The surface covered on ClpS, the ATP-dependent Clp protease adapter protein of Helicobacter pylori, is a partly hydrophobic helix face and a neighbouring strand, both carrying arginine. The binder is a 118-residue nanobody. Every structure and outcome here reflects a prediction model's view of the interface, with nothing measured in a lab.

Target sequence: MKMHQIPTPTMSQVIMLNDSITTAEFMVSALRDFFDKPLEEAQKLMLSIHRDGDGVCGVYPYEIAIYKAVCVRDKARARFPLRLMVQEVK

Starting nanobody: EVKLVESGGGLVQPGGSLRLSCAASGFTTGIAVMGWYRQTPGKQRDLVADIVGSRYTIYGDSVKGRFTISRDNTKNTVYLQMNSLKPEDTAVYYCAAATPLDITEEYWGQGTQVTVSS

In silico complex, binder last:
Amino acid sequence: MKMHQIPTPTMSQVIMLNDSITTAEFMVSALRDFFDKPLEEAQKLMLSIHRDGDGVCGVYPYEIAIYKAVCVRDKARARFPLRLMVQEVK
Amino acid sequence: EVKLVESGGGLVQPGGSLRLSCAASGFTTGIAVMGWYRQTPGKQRDLVADIVGSRYTIYGDSVKGRFTISRDNTKNTVYLQMNSLKPEDTAVYYCAAATPLDITEEYWGQGTQVTVSS
């Protein structure tokens, strides 16, 4: 018998894409400020994004994931072409 | 075809109010965020307000406390209630939307003129 299917909130991951313009300093600050990553974890994740082309910044209920991504976008857009995606986690 | 249609702009006296509306259609993926931006000649578009869902909002500093963004969850329609209008609020106001596929790829309306003048 399956558990609650309908009341469970949809969880989504925020994905940060690598690019050649956005600085490591900005990415680390965004991961710390908006995704609550400790400094060492933010640095490791930033390096992973550079290496792999993208990385998961965190997993949240859908509206919170979008809100966090929008906050980063709004901070970056005058300076950097940083791209973010939000995808449902199954 | 994606379309954003603004309405409600016009001429108003200082201290007055206007309500802008924007109806979105043609989005096959859900709309993650809708918002309002404004532009005066020779300047970049400035954030006025963004809304995610029905309650997560971001406001530009110069409009906090005077403007309220809201969204009809049953429609892809966003509203901007503008109160205590000042001459410096004069601008073309653009509706914008983005999908979860790329939050940084924004779709824009044609803009609606708001003029605050005696």

Numbering runs sequentially along each chain rather than by an antibody scheme, and residues are the binder's unless marked as the target's. Each round mutates the parent sequence, the best design so far.

Does the E105D variant gain or lose predicted affinity compared with the starting nanobody? It gains affinity and becomes the parent sequence. This CDR3 mutation keeps the negative charge and shortens the side chain by one methylene. Neither residue touches the target consistently, so the contacts do not explain the gain.

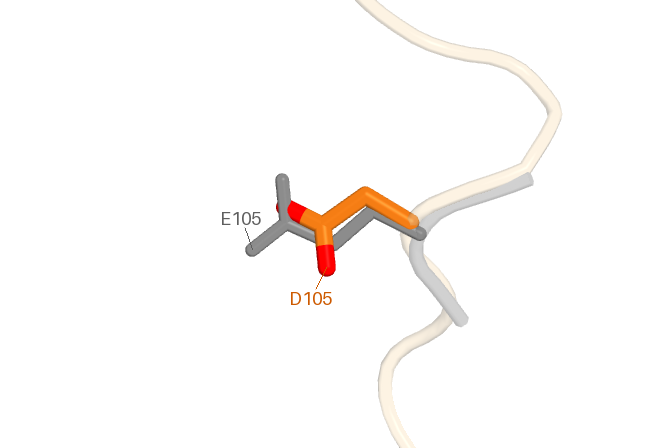
E105D, with the old side chain gray and the new one orange; target residues, blue in close-ups, are too distant to appear here. Only one of the repeated predictions is pictured each time, with dashes for its possible hydrogen bonds; only those that persist from model to model count as bonds in the text.

Is the T29V variant predicted to be a poorer binder than the parent sequence? Yes, a far poorer one, and it is dropped. A methyl replaces a hydroxyl in CDR1, where neither residue holds a contact with the target. Elsewhere, A32, V52 and P100 lose their packing against target I66, E63 and V86 respectively, while I31 reaches target M3 and S54 hydrogen bonds to target E63. The damage seems indirect, perhaps through altered loop shape.

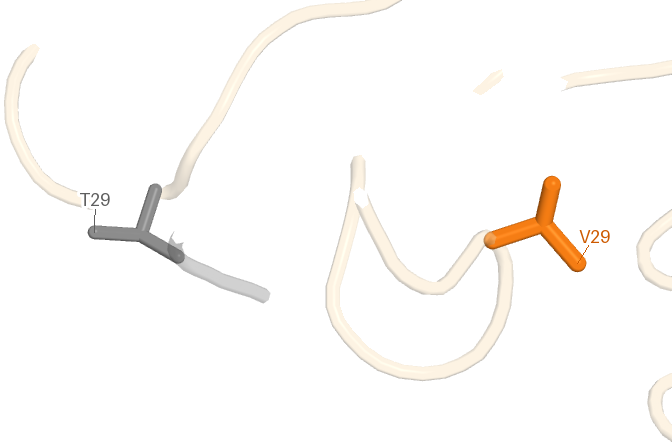
T29V, with the old binder laid onto the new pose and no target residue near enough to draw.

Is V33T/I58W/L101Y neutral for modelled binding? No, it is strongly detrimental and is discarded. In CDR2, I58 rests against target Y67, V70 and C71, whereas W58 finds no stable contact. T33 in CDR1 still meets target V70, and Y101 in CDR3 only grazes target M85, as leucine does. Framework residues Y37 and L47 also lose contacts with the helix. Tryptophan may be too bulky for the patch that isoleucine covers, but none of these mutations is tested alone.

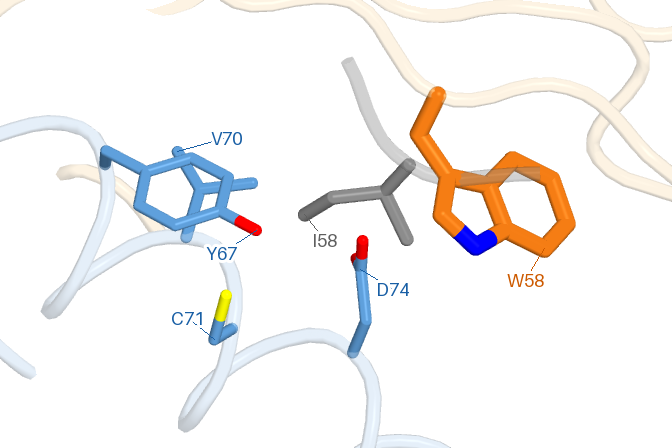
I58W beside target Y67, V70, C71 and D74.

Does D102N raise or lower the computed affinity? Neither; affinity is about conserved, and the parent sequence stays. D102 in CDR3 forms a salt bridge with target R83, which the similarly sized but uncharged asparagine merely brushes. Nearby, L101 gains packing on target Q87, and I103 trades target A69 and V70 for I66. The salt bridge appears dispensable in this setting.

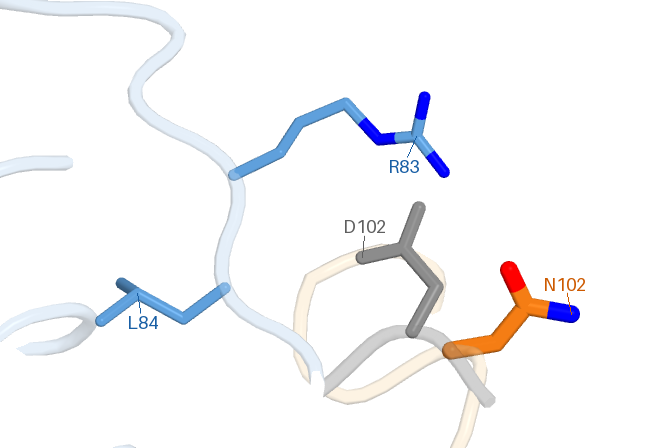
D102N beside target R83 and L84.

Is T29V/S54D/L101P expected to make a poorer binder? No, a better one, and all three mutations are carried forward. V29 remains away from the target, and D54 in CDR2 only skims target E63. Where L101 hardly reaches target M85, P101 packs against it and takes over from P100 a backbone hydrogen bond to target V86. D102 also settles on target M85, and T104 packs against target L84 and bonds to its backbone, although A32 and V52 lose some helix contact. Proline restricts the backbone and may hold CDR3 in a shape that suits the strand, but this round alone cannot assign credit.

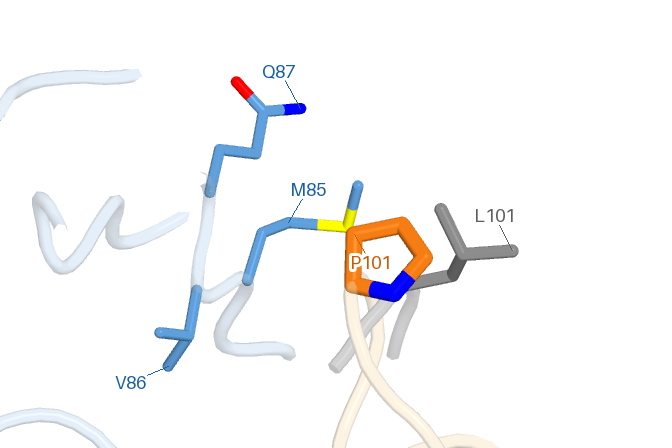
L101P beside target M85, V86 and Q87.

Is T57W neutral as far as predicted binding goes? Yes, and it is not kept. Threonine and tryptophan at this CDR2 position both make only glancing contact with target Y67. Neighbouring residues add a few contacts, but the large ring itself apparently finds nothing to fill.

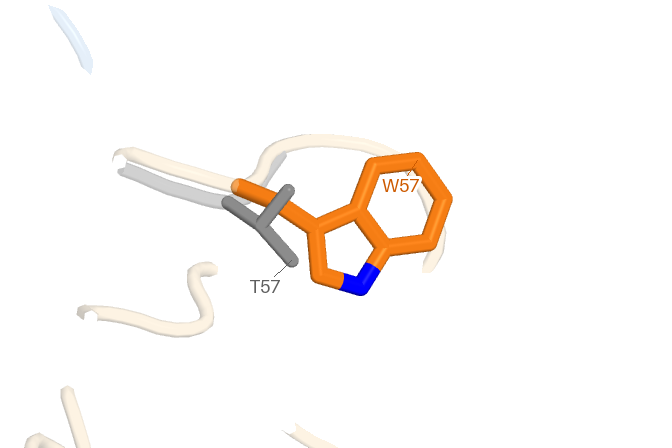
T57W, with no target residue close enough to show.

Does the D54S variant gain or lose modelled affinity? Neither, so D54 stays. The restored serine hydrogen bonds to target E63, which aspartate scarcely touches, yet brings no clear benefit, perhaps because such bonds compete with water. This variant also differs from the much poorer T29V variant of the second round only by L101P, which points to the proline as the useful part of the triple mutation.

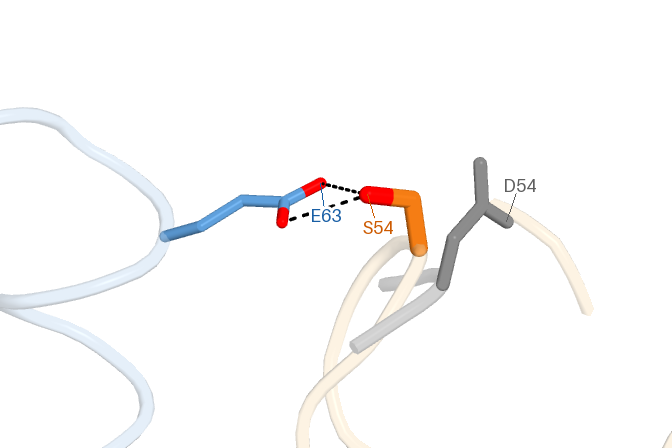
D54S beside target E63.

Is the G30S variant a poorer binder in the prediction? No, an equivalent one, and the parent sequence is unchanged. Neither glycine nor serine at this CDR1 position engages the target. D54 and Y56 pick up contacts with target E63 and I64 respectively, without evident benefit.

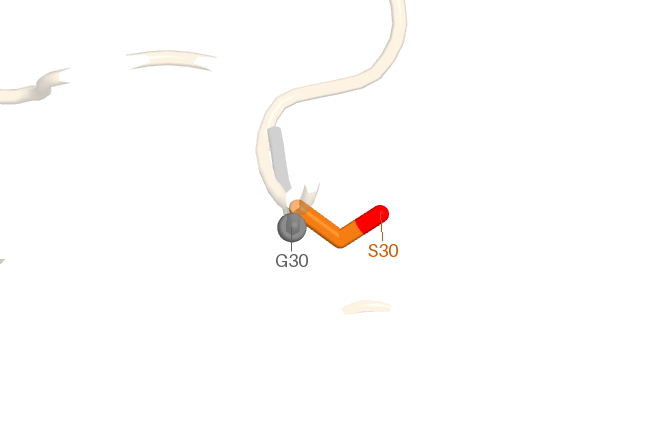
G30S, with no target residue within drawing distance.

Is D102W a neutral mutation for computed binding? No, it is severely detrimental and is rejected. Tryptophan lies against target L17, R83 and M85, giving up aspartate's salt bridge. CDR1 picks up the target's N-terminus, while Y37 and L47 lose contact with target D74, and I58 with target V70. Since asparagine is tolerated in an earlier parent sequence, bulk that disturbs the pose is a likelier cause than lost charge.

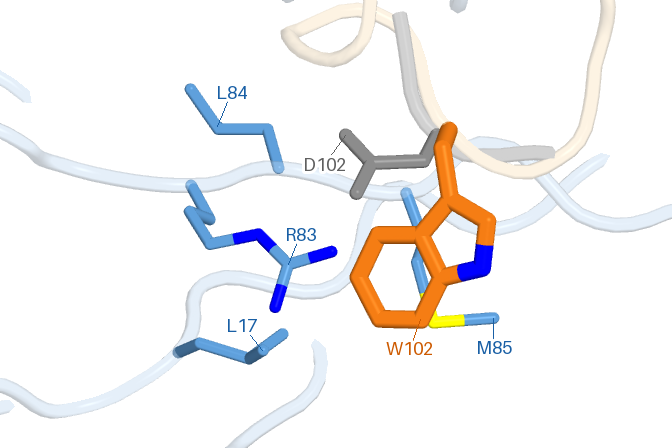
D102W among target L17, R83, L84 and M85.

Does E106W strengthen or weaken predicted binding? Neither, and E106 is retained. This CDR3 glutamate forms salt bridges with target R73 and R77, while tryptophan keeps only the packing on R73. D50 also loses its bridge to target R73. New contacts, including a backbone hydrogen bond between R45 and target R77, may compensate.

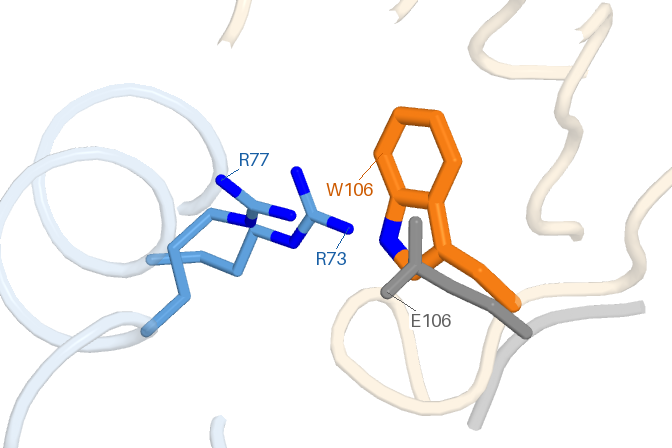
E106W beside target R73 and R77.

Is V52I/T99D/P101S modelled as a poorer binder than the parent sequence? Yes, much poorer, and it is set aside. In CDR2, I52 covers target Y67 and V70 as well as the I66 that valine meets, while position 99 in CDR3 stays out of contact. S101 only grazes target M85 and V86, and the backbone bond to V86 returns to P100. D102 loses its packing on target M85, and T104 its hold on target L84. This undoes the arrangement that arrives with proline, making P101S the natural suspect, though the other two mutations may contribute.

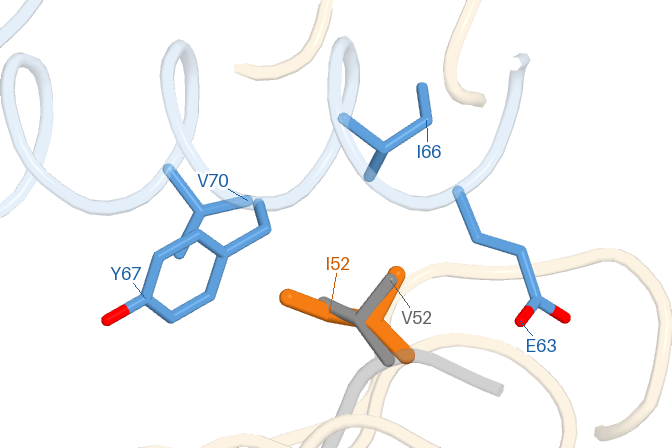
V52I among target E63, I66, Y67 and V70.

Is V29T neutral for predicted binding? No, it is beneficial and joins the parent sequence. Position 29 still has no lasting contact with the target, but A32 regains target I66 as P100 leaves it, and V52 packs against target E63 and V70. Threonine thus beats valine in two backgrounds, possibly because its hydroxyl helps set the shape of CDR1.

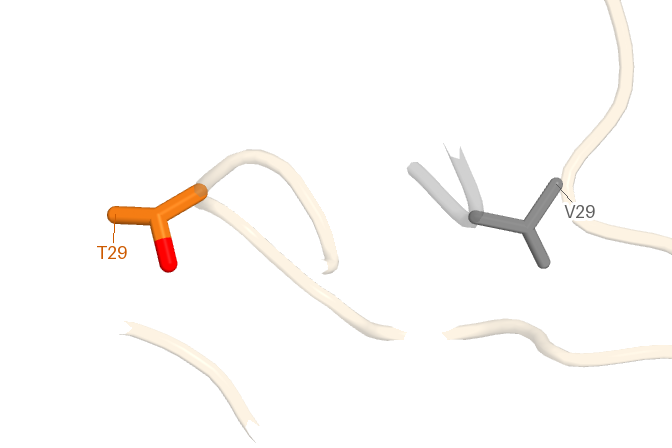
V29T, with the old binder superimposed on the new pose and no target residue near enough to draw.

Does the D102Y variant gain or lose computed affinity? It loses a little, so aspartate stays. Tyrosine packs against target R83 and M85 without the salt bridge, while D105 pairs with that arginine instead and V52 slips off target V70. The smaller ring or the substitute bridge could explain why tyrosine costs less than tryptophan.

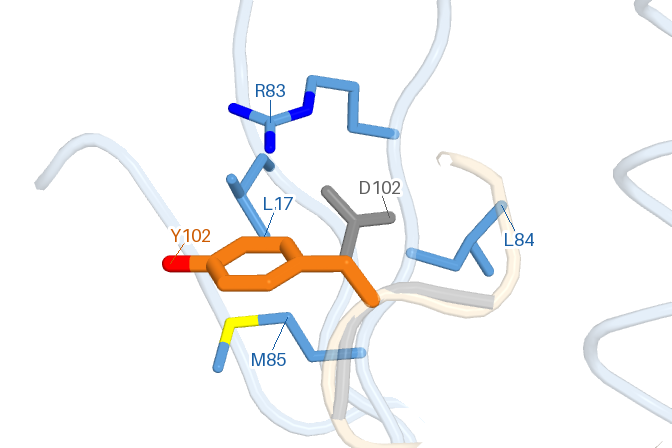
D102Y among target L17, R83, L84 and M85.

Is the A32F variant expected to be a poorer binder? Yes, and it is not adopted. A32 in CDR1 sits against target I66, and phenylalanine extends to target Y62 as well. However, V52 loses target E63, I103 loses target V70, and D54 comes close to the like charge of target E63. The ring probably gains its own contact at the expense of the surrounding fit.

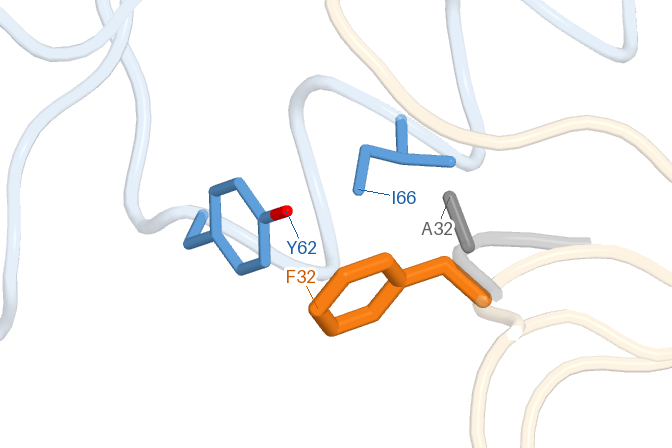
A32F beside target Y62 and I66.

The best design is S54D/L101P/E105D, predicted to bind far better than the starting nanobody, with a confidently modelled interface.

Final sequence: EVKLVESGGGLVQPGGSLRLSCAASGFTTGIAVMGWYRQTPGKQRDLVADIVGDRYTIYGDSVKGRFTISRDNTKNTVYLQMNSLKPEDTAVYYCAAATPPDITDEYWGQGTQVTVSS

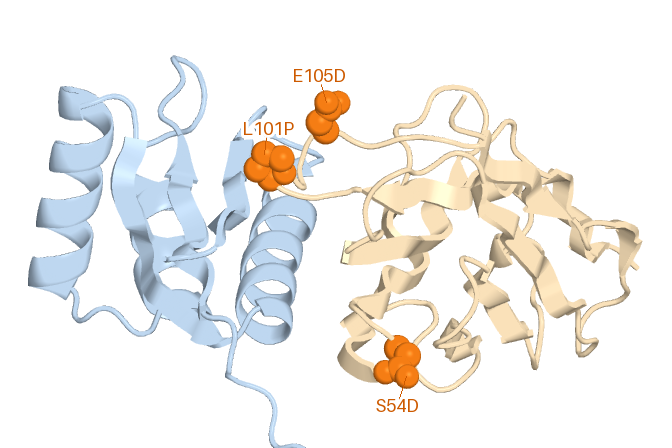
The whole final complex, with the target pale blue, the binder pale orange and the side chains of S54D/L101P/E105D as orange spheres.

On the helix, the predictions favor compact hydrophobic side chains: A32, V33, V52, I58 and I103 together cover target I66, Y67 and V70, with Y56 also lying against Y67. Polar Y37 and acidic D50 and E106 meet the target's R73 and R77 patch, although E106 can give way to tryptophan. Along target L84 to V86, they favor backbone hydrogen bonding supported by proline at 101, with I103 and T104 alongside and a small polar residue at 102. Away from the interface, they prefer threonine at 29 and aspartate at 105. They disfavor valine at 29 and aromatic bulk at 32, 102 and possibly 58, even where a larger side chain touches more of the target.